Interviewer: The target is a CopG family transcriptional regulator from Azospirillum, possibly just one domain of it, and the design is an 87-residue minibinder.

Target: MIRRDDIPDDLGHTLAVVMSAKLDAYKAQYRAMVASRLVEIRDGYEPGSPEHKVLDAVLRRIGAAPRNPEA

Starting binder: MSKKDKKKLKKLAKKLAKIAKKVAKGGMKLSEAKAELPIIAKEVASSSPKGKHVIEELVKEAEGVSSPSNLVYVIEIFVLVIEAMIQ

Backbone model:
């Protein structure tokens, strides 16, 4: 377990946990937006086209099982 | 796709992965990484023009990114696109 040496007791730790959770949420929101744009770009190509196949493969690797924010 | 094109695309994907690693560690400025992306994109498009539009969209997305972690993610997507083009 890693503790932050610069943080005062309970209040400082609580604020750090809240800010870390907000930063993680912002990162997840960006990644979800990118995935949505990739879906829109893929859907603009004919199924079976090289572009559609490439983007479908990429989407499987990044979004086939998004852990939780995308449900 | 020729074997030479696949080899070049693999080298370009590795170059992008190294850039992403440097950005993630603070070893490269965002502006420097952003300047490399369109150069690499042109080389990718010359080896396989079928993915040109997808790659151009990724370069444009990267231009608007102001966070190192978000830029790393866009570059990682670029790598995945190249790898899928090789398959």
């Amino acid at each position: 377990m890693i503790r932050r040496d610069d943080i005062p007791d309970d209040l400082g730790h609580t604020l750090a946990v809240v800010m870390s959770a907000k930063l993680d949420a912002y990162k997840a929101q960006y990644r979800a937006m990118v995935a949505s744009r990739l879906v829109e770009i893929r859907d603009g190509y004919e199924p079976g086209s090289p572009e559609h196949k490439v983007l479908d493969a990429v989407l499987r690797r990044i979004g086939a099982a998004p852990r939780n924010p995308e449900a | 796709m020729s074997k030479k094109d696949k080899k070049k695309l693999k080298k370009l994907a590795k170059k992008l992965a190294k850039i992403a690693k440097k950005v993630a560690k603070g070893g490269m400025k965002l502006s420097e990484a952003k300047a490399e992306l369109p150069i690499i994109a042109k080389e990718v498009a010359s080896s396989s023009p079928k993915g040109k539009h997808v790659i151009e969209e990724l370069v444009k997305e990267a231009e608007g990114v102001s966070s190192p972690s978000n830029l790393v993610y866009v570059i990682e997507i670029f790598v995945l696109v190249i790898e899928a083009m090789i398959q």

What is the site like?

Designer: It is mostly helical. The binder's third and fourth helices lie against nonpolar target residues, including Val34, Val54, Val58 and Ile62, with the target's Tyr30, Arg37 and Arg61 alongside. Every structure and binding verdict here comes from computation, not experiment.

Interviewer: Each round mutates the incumbent, the best binder so far. We begin with glutamate in place of Tyr73, valine in place of Ile77 and lysine in place of Ala84. The originals touch the target's Arg31 and Val34, Ile62, and Val54, respectively. How does the interaction change?

Designer: The predicted interaction is greatly diminished, with no reliable placement of the binder. Putting charges against nonpolar surface may be responsible.

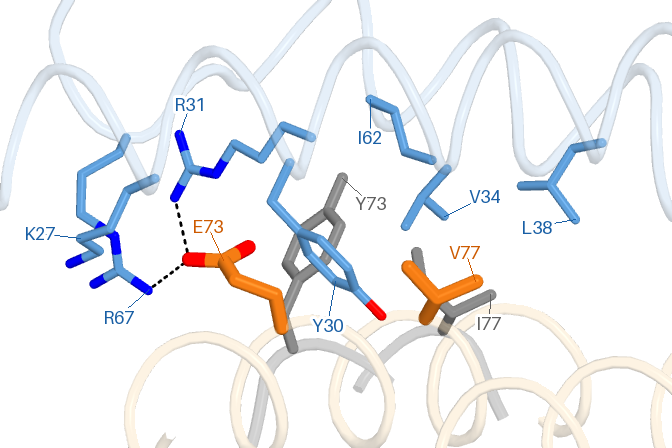
Glutamate in place of Tyr73 and valine in place of Ile77 near target Arg31, Val34 and Ile62, with old side chains gray, new ones orange and target residues blue. Throughout, dashed lines are the polar contacts of just the one model drawn; some don't hold up in repeat predictions, and the text doesn't count them.

Interviewer: Next come asparagine in place of His53, tyrosine in place of Glu61 and phenylalanine in place of Val81. On the target, the histidine grazes Tyr45, the glutamate bonds to Tyr30 and Arg37, and the valine meets Val58. What happens to affinity?

Designer: Predicted affinity falls steeply, and the pose is uncertain. Tyrosine cannot keep the salt bridge, and phenylalanine may be too bulky.

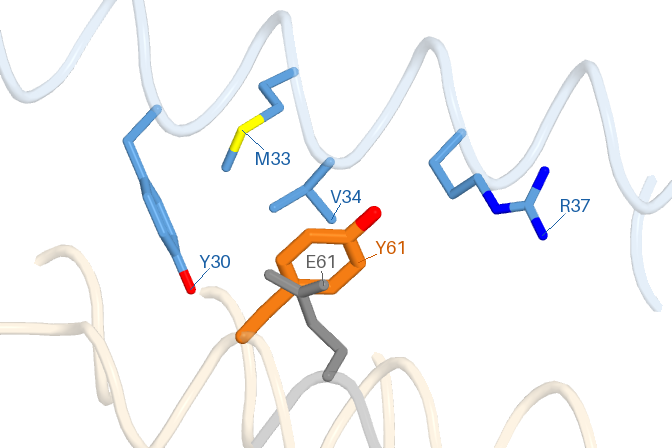
Tyrosine in place of Glu61, near target Tyr30 and Arg37.

Interviewer: Would leucine in place of Glu61, phenylalanine in place of Tyr73 and proline in place of Glu83 be better or worse? Glu83 pairs with the target's Arg61.

Designer: Much worse, in the prediction. Leucine meets target Met33 and Val34, and phenylalanine keeps the tyrosine's contacts, but both salt bridges go. Proline probably also disturbs its helix.

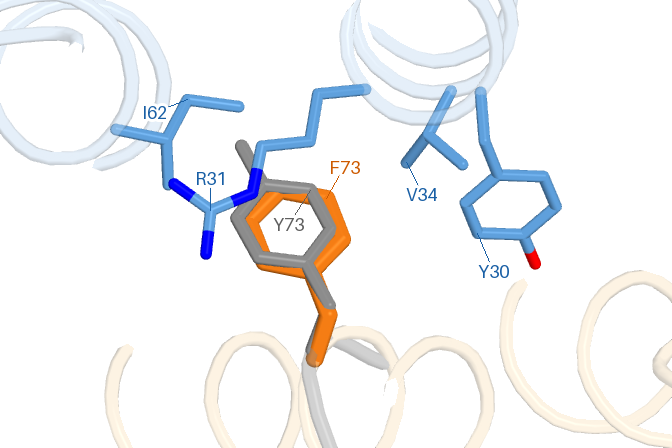
Phenylalanine in place of Tyr73, near target Arg31 and Val34.

Interviewer: Is binding unaffected by isoleucine in place of Val65, leucine in place of Tyr73 and tryptophan in place of Ala84? Val65, in a loop, only brushes the target's Tyr30.

Designer: No, predicted binding drops sharply, without a dependable pose. Tryptophan may not fit where alanine meets the target's Val54, though the mutations cannot be separated.

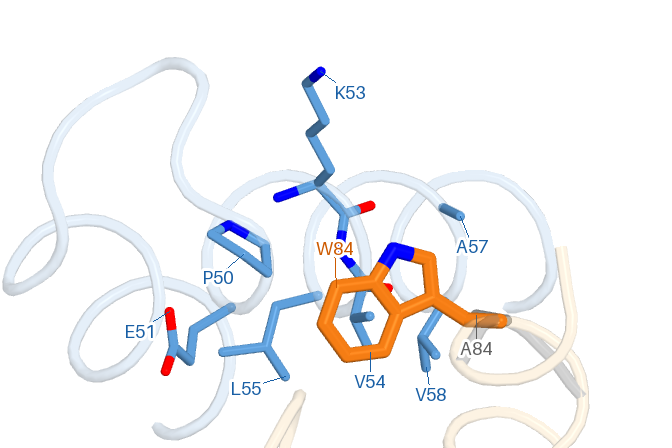
Tryptophan in place of Ala84, laid onto the earlier design's pose near target Val54 and Ala57.

Interviewer: What about leucine in place of Ser69, valine in place of Tyr73 and asparagine in place of Ile77? The serine skims the target's Lys27.

Designer: The modelled interaction is much diminished, and no trustworthy complex emerges. A smaller side chain at 73 and a polar one at 77 plausibly strip away hydrophobic packing.

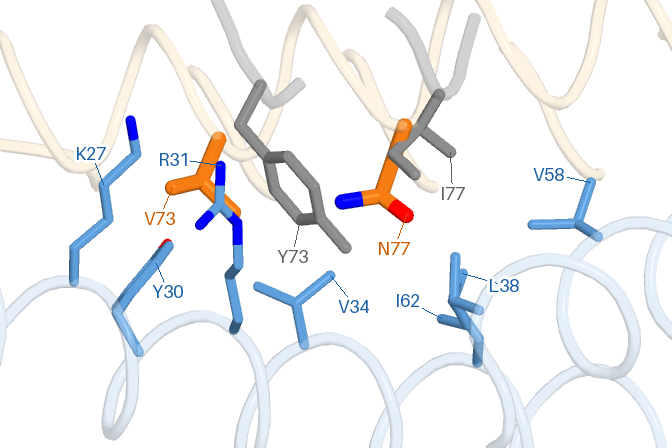
Valine in place of Tyr73 and asparagine in place of Ile77, near target Val34 and Ile62.

Interviewer: Now lysine in place of Asn70, tryptophan in place of Tyr73 and threonine in place of Val74. Asn70 and Val74 both rest on the target's Tyr30.

Designer: Predicted affinity falls a long way, again with an unsettled pose. Perhaps the surface around that target tyrosine cannot accommodate so much change at once.

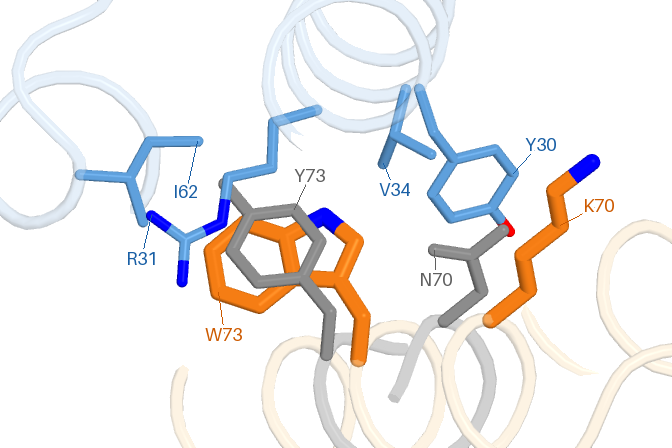
Tryptophan in place of Tyr73 and lysine in place of Asn70, near target Tyr30 and Arg31.

Interviewer: Suppose we pair tryptophan in place of Tyr73 with lysine in place of Ala84, the target Val54's neighbor. Better or worse?

Designer: Far worse, as computed. Tryptophan keeps the old contacts and reaches target Ile62, but lysine sits near the target's Arg61, whose salt bridge with binder Glu83 disappears. Repulsion between the positive charges is a likely contributor.

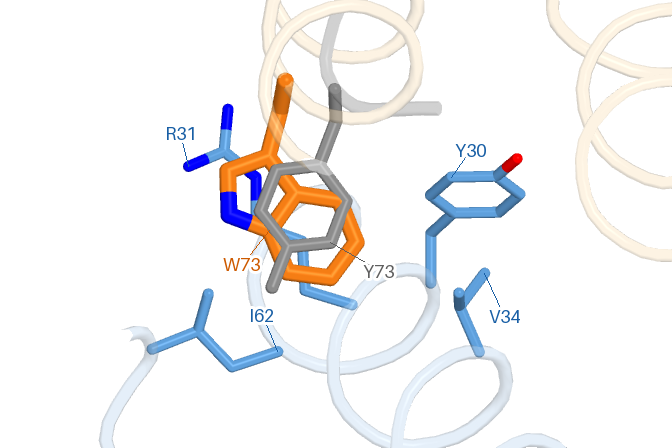
Tryptophan in place of Tyr73, near target Arg31, Val34 and Ile62.

Interviewer: Take asparagine in place of His53, which grazes target Tyr45, and alanine in place of Val81, which contacts target Val58. Is binding unaffected?

Designer: No, predicted binding rises, and this becomes the incumbent. Asn53 lies against the target's Tyr45 and hydrogen-bonds to its Glu51. Ala81 makes only light contact, and binder Glu61 loses its hydrogen bond to target Tyr30. The new polar contact may help, or the smaller alanine may let the helices settle. Asparagine's earlier appearance shows it cannot rescue every combination.

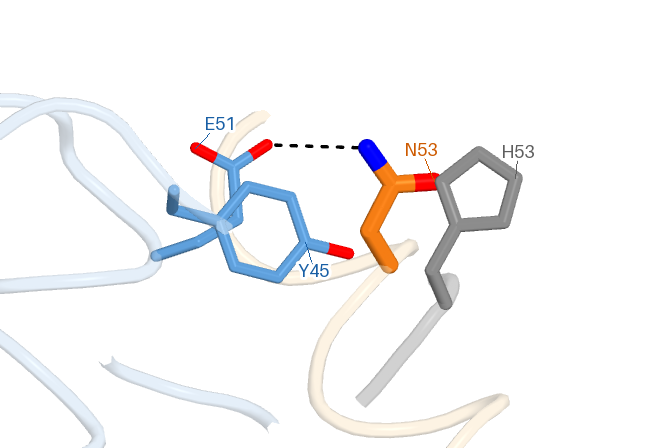
Asparagine in place of His53, near target Tyr45 and Glu51.

Interviewer: From that design, consider alanine in place of Val54, threonine in place of Glu57 and alanine in place of Val65. The binder's Val54 touches target Glu51, Val54 and Leu55, while Glu57 touches target Ile41.

Designer: The predicted interaction is greatly diminished. Threonine still meets target Ile41, but Ala54 retains only target Leu55, and binder Asn53 switches its hydrogen bond from target Glu51 to Tyr45. The shorter side chains probably leave this end underpacked.

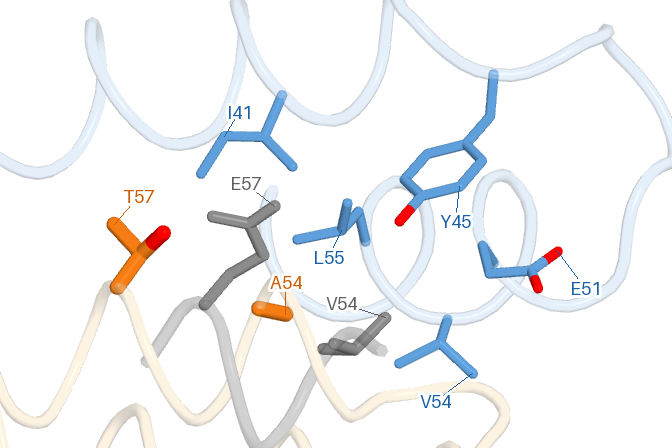
Alanine in place of Val54 and threonine in place of Glu57, near target Ile41, Glu51 and Leu55.

Interviewer: How does affinity respond to valine in place of Lys50, serine in place of Asn70 and serine in place of Leu80? The originals contact the target's Pro50, Tyr30, and Val58 and Arg61, respectively.

Designer: Predicted affinity falls heavily. The first two keep their partners, while Ser80 hydrogen-bonds to target Arg61 but leaves Val58. That bond seems a poor exchange for leucine's nonpolar bulk.

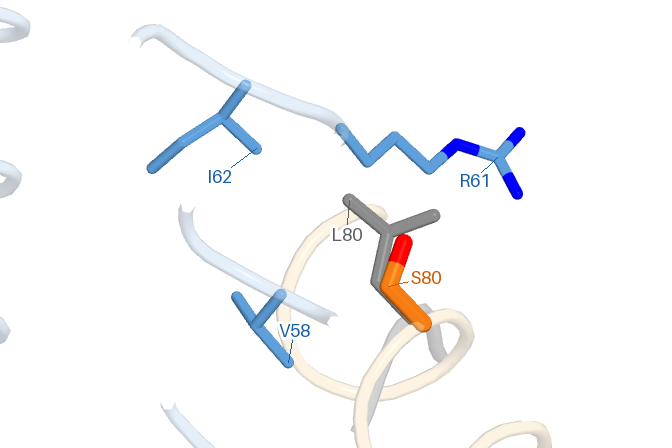
Serine in place of Leu80, near target Val58 and Arg61.

Interviewer: Better or worse with alanine in place of Pro49, alanine in place of Val65 and leucine in place of Ile86? Only Val65 has any steady contact, a faint one with target Tyr30.

Designer: Neither, by prediction, so the incumbent stays. Contacts are essentially unchanged. This suggests that Ala65 was not the main trouble when it accompanied the mutations at 54 and 57.

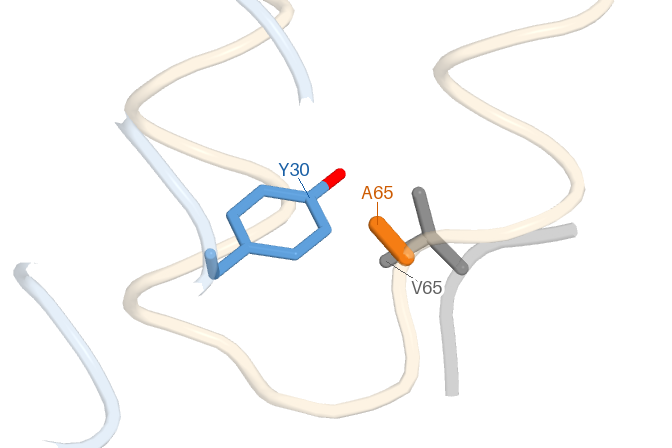
Alanine in place of Val65, near target Tyr30.

Interviewer: Is binding unaffected by alanine in place of Glu57, asparagine in place of Leu58 and leucine in place of Tyr73? Leu58 brushes target Leu38, and Tyr73 now covers target Tyr30, Arg31 and Val34.

Designer: No, expected binding drops steeply, with no convincing pose. Each mutation removes bulk or nonpolar character, so thinner packing is a reasonable guess.

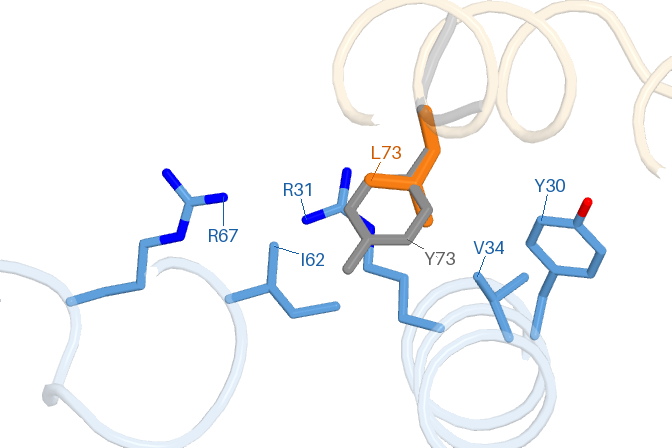
Leucine in place of Tyr73, laid onto the earlier design's pose near target Tyr30, Arg31 and Val34.

Interviewer: Then serine in place of Asn53, leucine in place of Tyr73 and asparagine in place of Leu80. Asn53 holds the hydrogen bond to target Glu51, and Leu80 covers target Val58 and Arg61.

Designer: The predicted interaction is diminished. Serine bonds to target Tyr45 instead, Leu73 misses target Val34, and Asn80 trades target Val58 for Ile62. Leaving those valines less covered probably costs something.

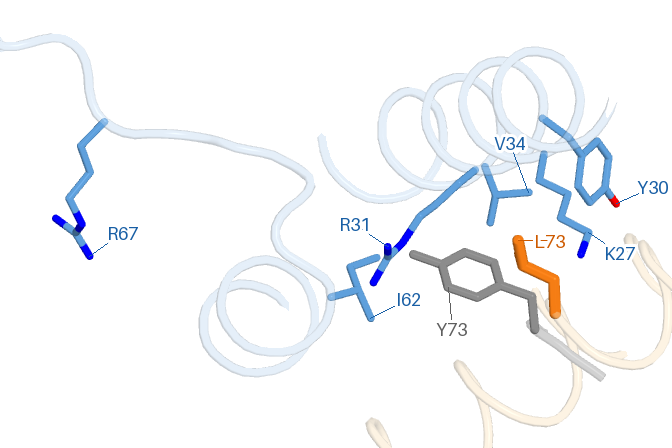
Leucine in place of Tyr73, near target Tyr30, Arg31 and Val34.

Interviewer: What of phenylalanine in place of Tyr73, serine in place of Leu80 and leucine in place of Ala81? That alanine lightly touches target Val54 and Val58.

Designer: Predicted affinity falls sharply. Phenylalanine adds target Ile62, serine keeps the old neighbors, and Leu81 presses on target Val58. Yet binder Asn53 loses its hold on target Tyr45 and Glu51. Extra bulk at 81 may push that end away.

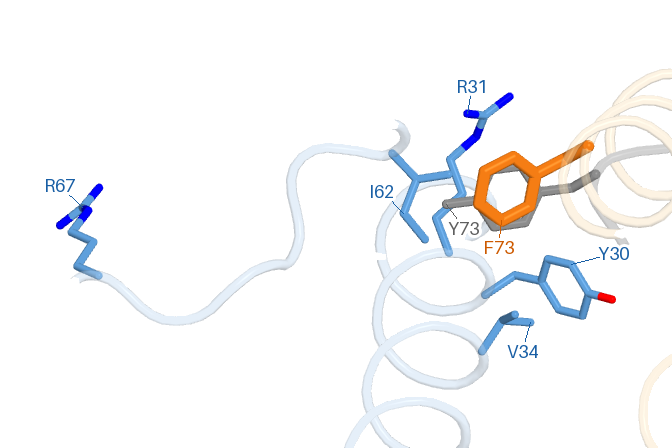
Phenylalanine in place of Tyr73, near target Tyr30, Val34 and Ile62.

Interviewer: Would lysine in place of Glu61, the partner of target Arg37, and phenylalanine in place of Leu80 be better or worse?

Designer: Much worse, the prediction says, and the binder's position is unresolved. Turning a salt bridge into a meeting of positive charges is the likeliest cause.

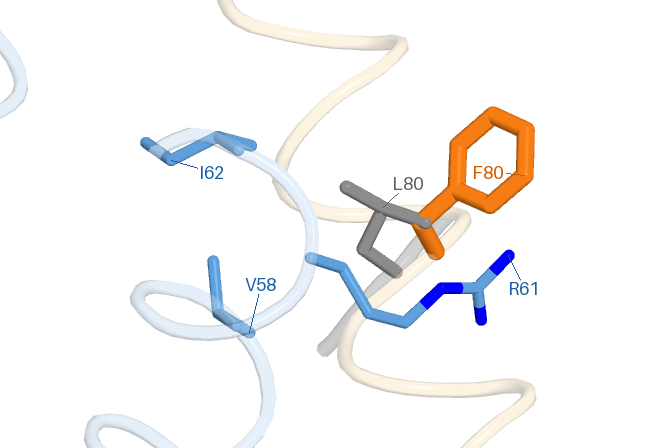
Phenylalanine in place of Leu80, laid onto the earlier design's pose near target Val58 and Arg61.

Interviewer: Is binding unaffected by aspartate in place of Asn53, histidine in place of Ser69 and phenylalanine in place of Leu80? The originals lie by target Glu51, Lys27 and Val58, respectively.

Designer: No, predicted binding drops. Histidine settles against target Lys27 and phenylalanine extends to target Ile62, but aspartate puts a negative charge beside the target's Glu51. That repulsion may outweigh the added packing.

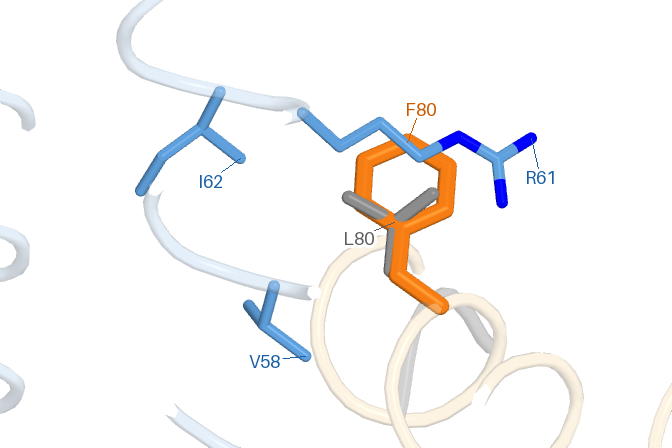
Phenylalanine in place of Leu80, near target Val58, Arg61 and Ile62.

Interviewer: Now tryptophan in place of Ala81, beside the target's valines, and tryptophan in place of Glu83, which pairs with target Arg61.

Designer: The computed interaction is greatly diminished, with no credible arrangement. The salt bridge is no longer possible, and crowding at 81 would fit the earlier results with phenylalanine and leucine there.

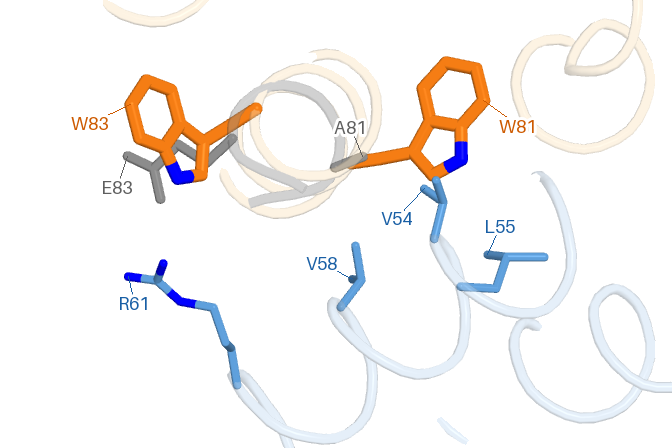
Tryptophan in place of both Ala81 and Glu83, near target Val54, Val58 and Arg61.

Interviewer: How about aspartate in place of Asn53, isoleucine in place of Glu57 and alanine in place of Val74? The originals touch target Tyr45 and Glu51, Ile41, and Tyr30, respectively.

Designer: Predicted affinity falls. Aspartate hydrogen-bonds to target Tyr45 but again sits near the like-charged Glu51. Isoleucine keeps target Ile41, while alanine scarcely reaches target Tyr30. Repulsion and lost packing could both contribute.

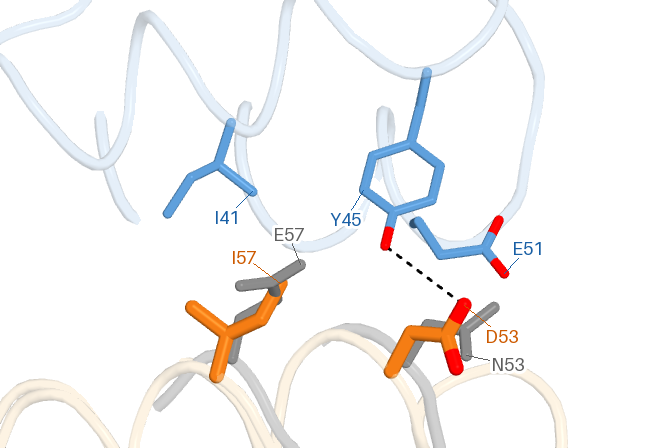
Aspartate in place of Asn53 and isoleucine in place of Glu57, near target Ile41, Tyr45 and Glu51.

Interviewer: Better or worse with isoleucine in place of Lys3, tryptophan in place of Val74 and isoleucine in place of Phe78? Only Val74 steadily touches the target, at Tyr30.

Designer: Better, as predicted, giving a new incumbent. Trp74 hydrogen-bonds to the target's Tyr30 and spreads across Tyr30, Val34 and Leu38. Binder Glu57 and Asn70 gain hydrogen bonds to target Tyr45 and Tyr26, respectively. The large ring plausibly fills space that valine left open. Neither isoleucine makes steady target contact, but they could help indirectly, so tryptophan cannot take sole credit.

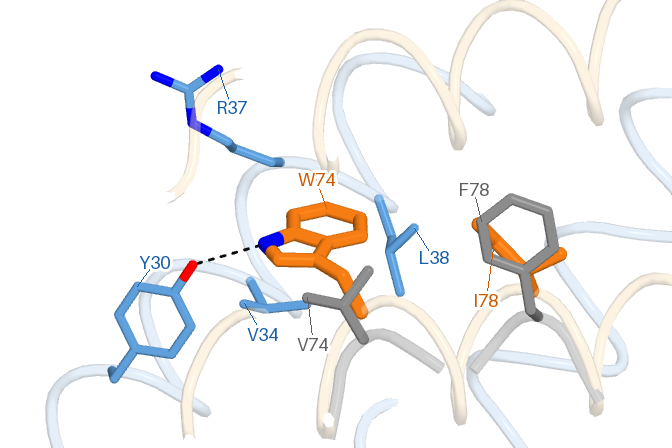
Tryptophan in place of Val74 and isoleucine in place of Phe78, near target Tyr30, Val34 and Leu38.

Interviewer: Which design is best overall?

Designer: That one, carrying Ile3, Asn53, Trp74, Ile78 and Ala81. It is predicted to bind far better than the start, with a confidently modelled interface.

Final binder: MSIKDKKKLKKLAKKLAKIAKKVAKGGMKLSEAKAELPIIAKEVASSSPKGKNVIEELVKEAEGVSSPSNLVYWIEIIVLAIEAMIQ

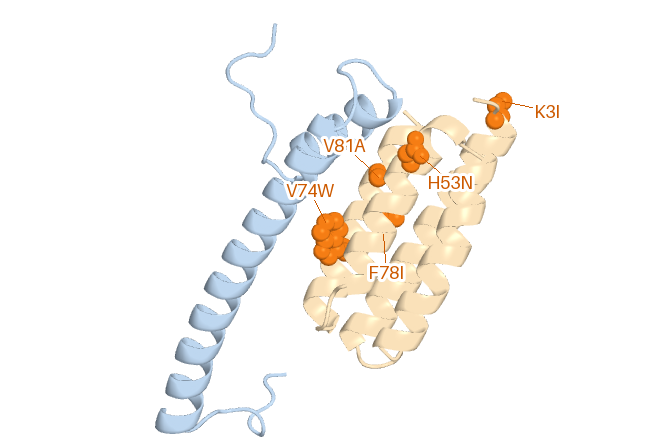
The whole final complex, with the target pale blue, the binder pale orange and side chains that differ from the start as orange spheres.

Interviewer: So what does this target want from a binder?

Designer: The predictions favor a hydrophobic center on the fourth helix. Tyr73 and Trp74 cover the target around Tyr30 and Val34, Ile77 meets target Val34, Leu38, Val58 and Ile62, and Leu80 covers target Val58. Small alanines suit binder positions 81 and 84, and the binder's Val54 supplies packing against target Leu55.

Around that center, they favor Glu61 and Glu83 opposite the target's Arg37 and Arg61, neutral Asn53 beside target Glu51, and Glu57 and Asn70 bonding to the target's tyrosines.

They disfavor like charges facing each other, bulk at 81 or 84, and polar residues at 77 or 80. Every design replacing Tyr73 also scores worse in prediction, even with another aromatic. Since mutations always come in groups, these are patterns across rounds, and no single residue's contribution is established.